# Reading a minibinder interface on a GNAT acetyltransferase

The binder covers a broad surface of a GNAT family N-acetyltransferase from Actinomycetes, made up of β-strands, neighboring helices and loops rich in glycine and proline. It meets this surface with its own helices and an acidic C-terminal tail.

Target sequence: MTATSTGPGTTGVDDPALDNPSWSALTGAHAHLAEGGDLARRYPADVSPITGVRSWTDPGVWDAIAALVGPGGHFSAPPVGVEPPHGWTVEARVEGVQLVETEHLVTRPDPEAVVLGADDVPEMLALVERSRPGPFEARTYLLGRYVGFRDDDGRLVAMAGERLRPAGWTEISAVTTDPDHRGRGLASRLVRDVAFHVQERGDRAFLHAAAQNVGAIGVYERLGFALRHRPTFGSLRAPG

Starting binder, 73 residues: MKLKDLSIEEIEKLSESELMSLVGETINQADSKEYKKLKKLMKKYSKYSKKLSRVLYYVFKDFLDDDDLFDDE

Computed backbone of the complex, before any changes:
């Protein structure tokens, strides 16, 4: 038993890449997409709203964020362990959980899942629009492997994909099911397929959920994920 | 002020920052059932408010949202 957490269902996984996964991704596997410099980075707006900083205590980090987003600009991360300087606003704080794969994670390639690419983007955007809140952009699929199910008419009715890629890990994300196709286990099948291919690449899978989404957490725990961390998510607005 | 009690007109009077904070606070105080209902309500209203749509874009950016995929029939 590791000494890193005392909560029920908490794993002892101790990996700095998971403590700051957006920064690890933006300086590693996704460095080719990253905007910004040595202290703060973001994805292009048509890829993802996600941002990262090297450390909230770095001298000059607030100047780096301000330069990146501009006056009155939005930076999609809350400060951790520090108070923002005068003129900055913390816009939201939302409690989350980070779940990571265990040795019990069930993975399985799904023979009905099809790989989605550039030609599928209009359908992927439409699926998100009719199905769930949250971001999905024209170039989001560039973050990693995306897969989906099509119905008998060829319509895209479910998808899942990859997002952050901190060193040694790949985040499962963008799980979306058409409202008329829910309750059939499509999401779990796609998660198992994505996780299988993450493992084949030599990474381990992880994900985030809202802390209040007990149903989703339960599903992922039954699939073989376990709680590692309880981050607070949120946003900042620059002065001006 | 409670988010569930606001009309579209009242939402449009809030700044984006005020609305983001209100949504975040409401989510953190919700139980699991309230969370699901809030999410569905906000998605419905976002069709009529670009401000709310933008707020939801940022509030839900960090989460894998699978509860709609396993909703009980």
């Amino acid at each position: 038993m590791t000494a890193t957490s005392t909560g029920p269902g908490t794993t002892g996984v101790d990996d700095p890449a998971l403590d700051n996964p957006s920064w690890s991704a933006l300086t590693g596997a996704h460095a080719h997409l990253a905007e910004g410099g040595d202290l703060a980075r973001r994805y292009p707006a048509d890829v993802s709203p996600i941002t990262g900083v090297r450390s909230w205590t770095d001298p000059g980090v607030w100047d780096a964020i301000a330069a990146l987003v501009g006056p009155g600009g939005h930076f999609s991360a809350p400060p951790v362990g520090v108070e923002p300087p005068h003129g900055w606003t913390v816009e939201a704080r939302v409690e989350g959980v980070q779940l990571v794969e265990t040795e019990h994670l069930v993975t399985r390639p799904d023979p009905e899942a099809v790989v989605l690419g550039a030609d599928d983007v209009p359908e992927m955007l439409a699926l998100v629009e009719r199905s769930r809140p949250g971001p999905f952009e024209a170039r989001t699929y560039l973050l990693g492997r995306y897969v989906g199910f099509r119905d008998d008419d060829g319509r895209l009715v479910a998808m899942a994909g990859e997002r952050l890629r901190p060193a040694g890990w790949t985040e499962i994300s963008a799980v979306t099911t058409d409202p008329d196709h829910r309750g059939r286990g499509l999401a779990s099948r796609l998660v198992r397929d994505v996780a299988f291919h993450v493992q084949e690449r030599g990474d381990r899978a992880f994900l985030h959920a809202a802390a209040q989404n007990v149903g989703a957490i339960g599903v992922y725990e039954r699939l073989g994920f376990a709680l590692r961390h309880r981050p607070t998510f949120g946003s900042l607005r620059a002065p001006g | 002020m409670k988010l569930k009690d606001l009309s579209i007109e009242e939402i449009e009077k809030l700044s984006e920052s005020e609305l983001m904070s209100l949504v975040g606070e409401t989510i953190n105080q919700a139980d699991s059932k309230e969370y699901k209902k809030l999410k569905k309500l906000m998605k419905k209203y976002s069709k009529y408010s670009k401000k709310l749509s933008r707020v939801l874009y940022y509030v839900f950016k960090d989460f894998l949202d699978d509860d709609d995929l396993f909703d009980d029939e």

All structures and binding outcomes here are computed predictions, not measurements. Each variant introduces one or more swaps into the binder and is compared with the parent sequence, the best design up to that point.

## 1. Gly24Met + Phe60Ala

Gly24, in helix 2, lies loosely against target Arg93 and Val94, while Phe60, in helix 4, rests on target Pro133. Predicted binding is reduced.

Met24 reaches target Ala92 and Gly234, but Ala60 only grazes Gly134 and Pro135. Binder Asn28 also loses its hydrogen bonds to the target backbone at Arg93 and Glu95. Either crowding by methionine or loss of the ring against proline could be responsible.

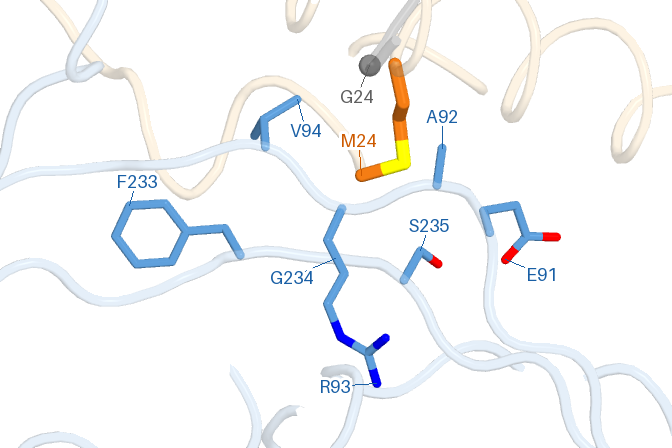
Gly24Met near target Ala92, Arg93, Val94 and Gly234, with the old side chain gray, the new one orange and target residues blue. Only one of the repeated predictions is pictured each time, with dashes for its possible hydrogen bonds; the text follows the consensus of the predictions, so the two can differ.

## 2. Phe70Ser + Glu73Asp

In the tail, Phe70 lies against target Ser188 and Val219, and Glu73 has no lasting partner. The predicted effect is positive, and this variant becomes the parent sequence.

Ser70 settles against target Gly215, and Asp73 brushes Val219. A smaller residue at 70 may let the tail sit more comfortably, although the swaps come together and neither can take the credit.

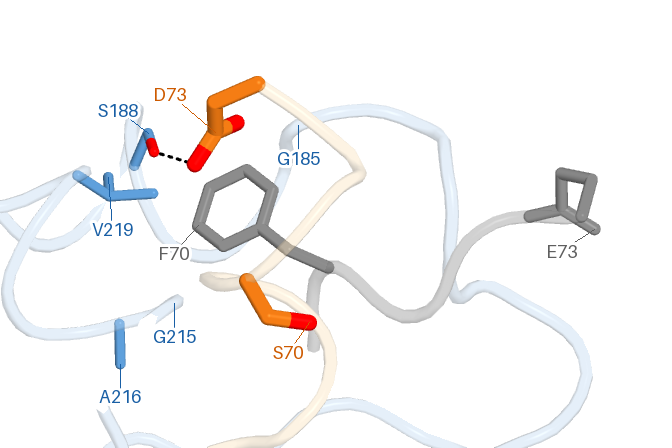
Phe70Ser + Glu73Asp, with the old binder overlaid on the new pose, near target Ser188, Gly215 and Val219.

## 3. Leu64Asn

Tail residue Leu64 sits among target Ile172, Ser173, Val175, Leu207 and Tyr220, and pairs backbone to backbone with His208. Predicted binding is stronger, so Asn64 is carried forward.

Asparagine keeps the His208 pairing and adds hydrogen bonds to Tyr220 and to the backbone of Ile172 and Val175. Binder Leu69 also gains a backbone bond with target Ala216. The pocket looks hydrophobic, but it offers polar groups that an amide can satisfy and leucine cannot, which probably explains the gain.

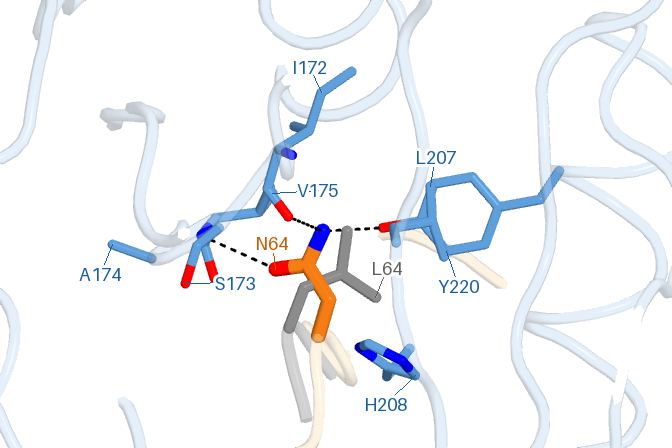
Leu64Asn among target Ile172, Ser173, Val175, His208 and Tyr220.

## 4. Ser53Lys + Asp62Phe

Ser53, in helix 4, makes no consistent contact, and Asp62, early in the tail, leans on target Phe233. The pair is predicted to be deleterious.

Lys53 forms a salt bridge with target Glu129. Phe62 touches target Ile50 and Phe233, and its backbone bonds to Arg163. However, binder Asn64 loses its bond to target Ile172, and Lys39 and Tyr58 leave target Pro133 and Pro49, respectively. The new contacts may come at the expense of better ones.

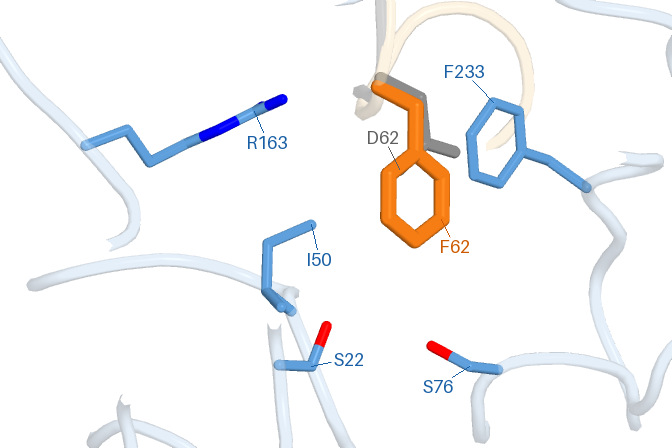
Asp62Phe beside target Ile50, Arg163 and Phe233.

## 5. Ser17Thr + Asp62Phe

Ser17, in helix 2, touches and hydrogen-bonds to target Glu91, while Asp62 again starts against target Phe233. Predicted binding is much weaker.

Thr17 preserves the serine's contacts, and Phe62 makes the same ones as in variant 4. These do not explain the drop, though Phe62 is common to both variants and removes a negative charge near target Arg163.

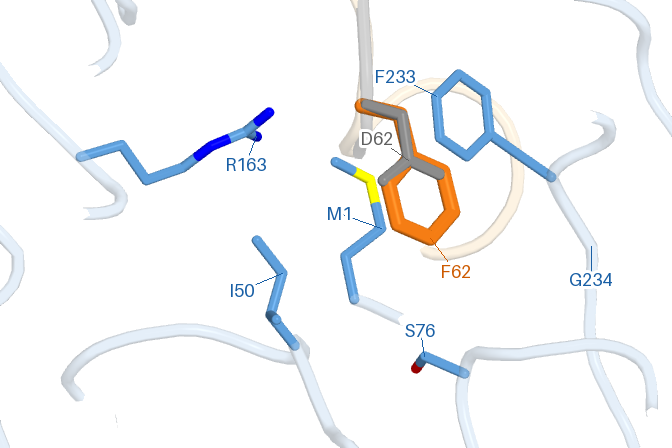
Asp62Phe with target Ile50, Ser76, Arg163 and Phe233.

## 6. Ile27Thr + Val59Ala

Ile27 in helix 2 rests against target Val94, which Val59 in helix 4 only skims. The predicted effect is negative.

Both replacements touch Val94 only lightly, and binder Lys43 loses its salt bridge and hydrogen bond to target Glu129. Each swap removes hydrophobic bulk, plausibly loosening the fit of the helices around Val94.

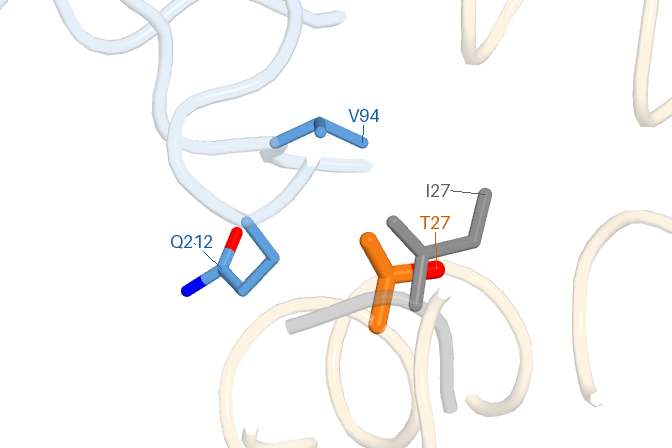
Ile27Thr near target Val94 and Gln212.

## 7. Ala30Ser

Ala30, in the loop between helices 2 and 3, has only a glancing contact with target Gln212. This swap is predicted to be deleterious.

Serine touches Gln212 just as lightly. Farther away, binder Asp65 loses its hydrogen bond to target Asn213, and Asp66 loses contacts with target Thr176 and the Thr177 backbone. Nothing local explains this, so the effect may act through the loop's shape.

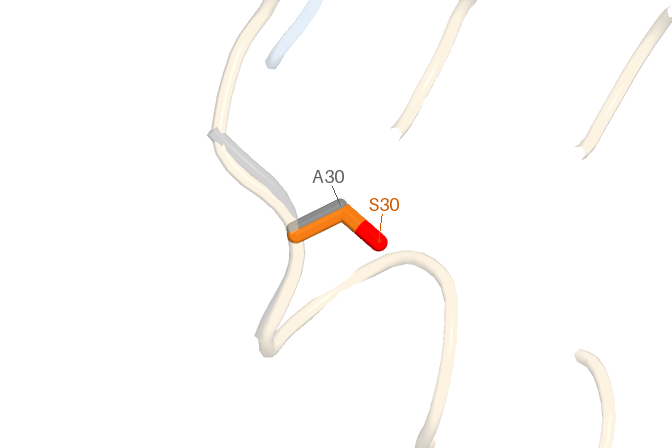
Ala30Ser, with no target residue close enough to be drawn.

## 8. Met20Tyr + Asn28Tyr

Both positions are in helix 2. Met20 lies against target His74 and Glu91, and Asn28 hydrogen-bonds to the target backbone at Arg93 and Glu95 and, through its own backbone, to Gln212. Predicted binding is sharply reduced.

Tyr20 contacts target Glu91, Ala92 and Ser235, while Tyr28 merely rests on Glu95, without the asparagine's hydrogen bonds. Losing those bonds is a likely cost, but the bulk of either ring could also displace the helix.

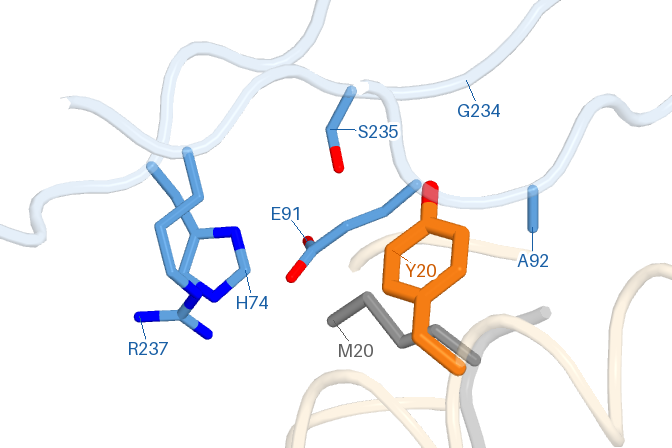
Met20Tyr near target His74, Glu91, Ala92 and Ser235.

## 9. Ala30Arg

This swap returns to Ala30, at the fringe of target Gln212. The predicted effect is strongly negative.

Arg30 only brushes target Ala211 and Gln212. Binder Asn28 loses its bond to Gln212, Lys39 leaves target Pro133, and Lys43 loses its salt bridge to target Glu129. Since serine also fares poorly, alanine may support a turn that positions the flanking helices.

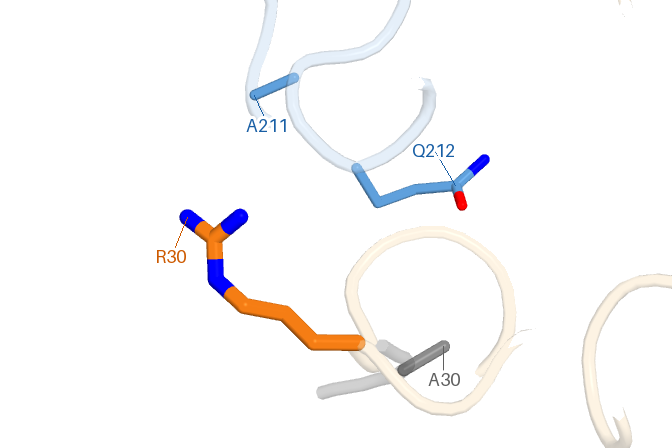
Ala30Arg beside target Ala211 and Gln212.

## 10. Ala30Ser + Asp62His

In the parent sequence, Ala30 grazes target Gln212 and Asp62 adjoins target Phe233. Predicted binding is weaker.

Ser30 remains peripheral, while His62 touches target Met1, Ile50 and Phe233 and bonds through its backbone to Arg163. As in variant 4, binder Asn64 loses its bond to target Ile172. Ala30Ser is unfavorable alone, so histidine's share is uncertain, but it does not rescue the design.

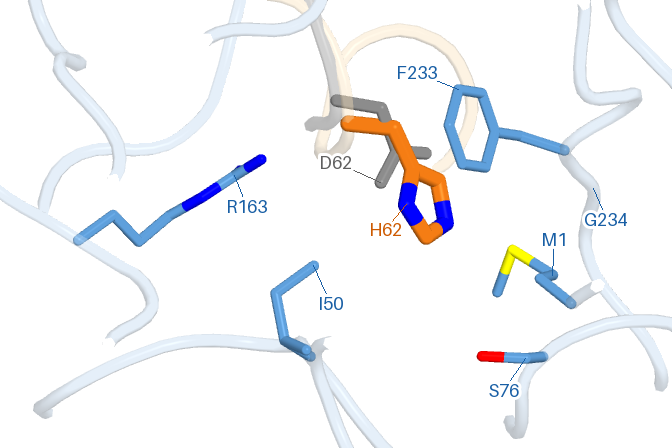
Asp62His among target Met1, Ile50, Arg163 and Phe233.

## 11. Tyr35Ile

Tyr35, in helix 3, spreads across target Ala210, Gln212 and Asn213. The swap is predicted to be highly deleterious.

Isoleucine retains only Gln212, and several distant contacts go too, including the bond from binder Asn64 to target Ile172. A short, branched side chain probably cannot cover this loop as a flat ring does.

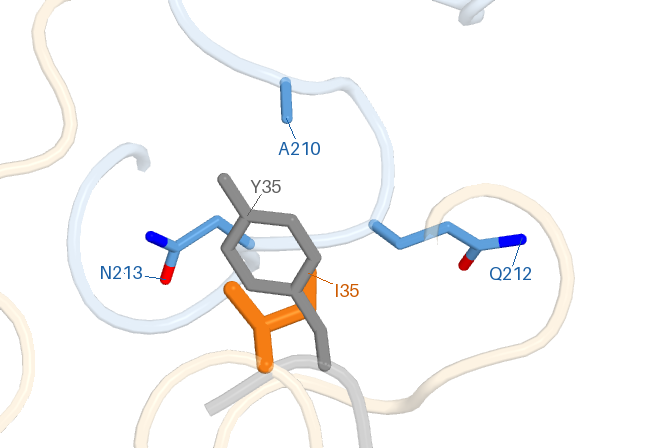
Tyr35Ile against target Ala210, Gln212 and Asn213.

## 12. Ser17Thr

Ser17, the hydrogen-bonding partner of target Glu91, now changes alone. Predicted binding is essentially unchanged, and the parent sequence keeps serine.

Threonine makes the same contacts, so a small hydroxyl side chain seems sufficient. This points to Asp62Phe as the main liability in variant 5.

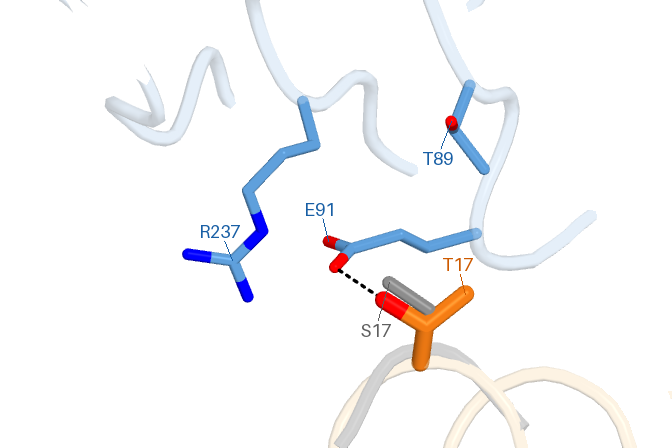
Ser17Thr near target Thr89, Glu91 and Arg237.

## 13. Asp31Glu

Asp31, in the loop before helix 3, is only marginally in contact with target Gln212. The swap is predicted to be neutral and is not retained.

Glu31 finds no regular partner. With the charge conserved and little contact to lose, the extra length probably matters little.

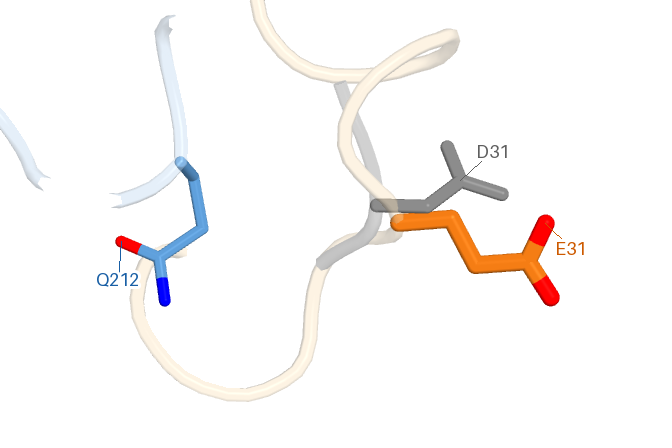
Asp31Glu near target Gln212.

## 14. Ser70Thr

Since the arrival of Asn64, Ser70 has only a faint contact with target Gly215. Predicted binding is about the same, so serine stays.

Thr70 skims target Gly215, Val219 and Arg222. Binder Asp62 gains a salt bridge to target Arg163, while Leu69 loses its backbone bond to target Ala216. Such small gains and losses may cancel.

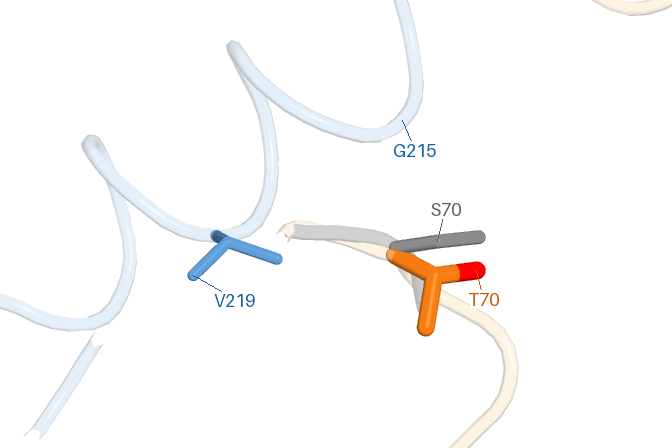
Ser70Thr beside target Gly215 and Val219.

## 15. Asp66Arg

Tail residue Asp66 lies along target Val175, Thr176 and Thr177, hydrogen-bonding to both the backbone and side chain of Thr177. The predicted effect is negative.

Arg66 bonds to the Val175 backbone instead and extends toward target Ser131 and Arg132. Losing the Thr177 bonds and placing a positive charge next to Arg132 probably both contribute.

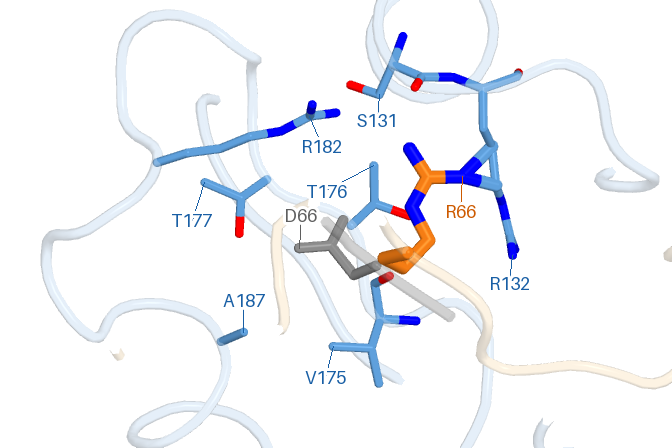
Asp66Arg near target Arg132, Val175, Thr176 and Thr177.

## 16. Ile27Pro

Ile27 provides a hydrophobic contact between helix 2 and target Val94. Predicted binding is far weaker.

The complex cannot be modelled reliably, so no new contacts can be assigned. Proline lacks the backbone NH needed within a helix, and it may distort helix 2 as well as removing bulk beside Val94.

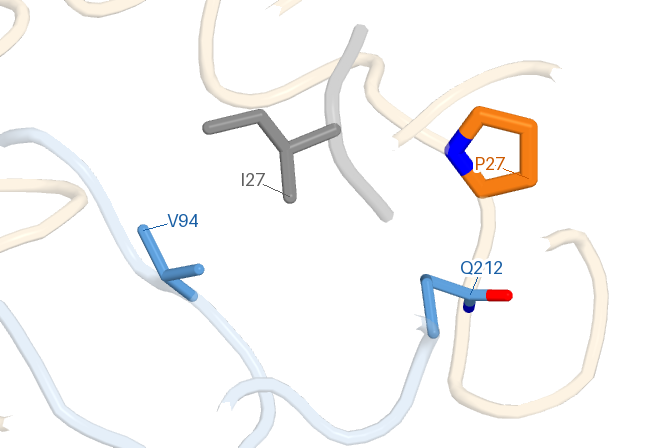
Ile27Pro overlaid on the pose of the parent sequence, near target Val94 and Gln212.

## What this target wants from a binder

The best design is variant 3, carrying Leu64Asn + Phe70Ser + Glu73Asp. Its predicted binding is improved over the start, and its interface is modelled with confidence.

Final binder: MKLKDLSIEEIEKLSESELMSLVGETINQADSKEYKKLKKLMKKYSKYSKKLSRVLYYVFKDFNDDDDLSDDD

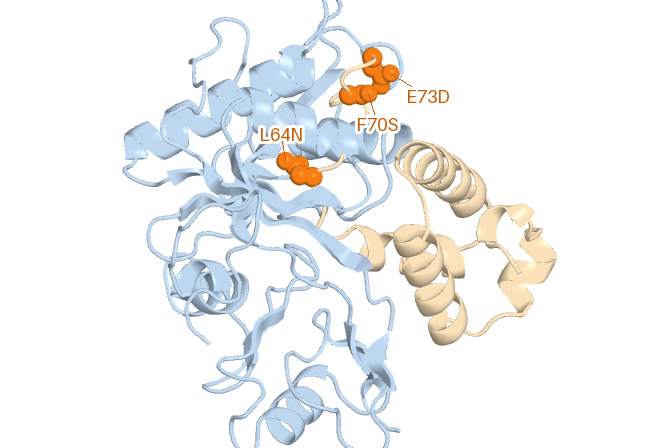
The final complex, with the target pale blue, the binder pale orange and the side chains that differ from the start as orange spheres.

In the tail, the predictions favor an amide at binder position 64, bonding to target Tyr220 and the backbone of Ile172 and Val175. They favor aspartate over arginine at 66, beside target Thr177, and probably aspartate over a ring at 62. Serine and threonine serve equally at 70. Binder Asp67 and Asp71 pair with target Arg182 and Arg222, and Phe63 and Leu69 add hydrophobic contacts, though none of these is varied.

In and between the helices, the predictions favor tyrosine at binder position 35, alanine at 30 and a small hydroxyl side chain at 17. Hydrophobic Ile27, hydrogen-bonding Asn28 and aromatic Phe60 also look worth keeping, although that evidence comes largely from paired swaps.

The changes to avoid, on these predictions, are proline at 27, positive charge at 66, lost ring coverage at 35 and casual swaps at 30, which matters despite its slight contact. Added bulk often gains local contacts while costing others, so the predictions favor side chains that satisfy the target's polar groups without disturbing the rest of the fit.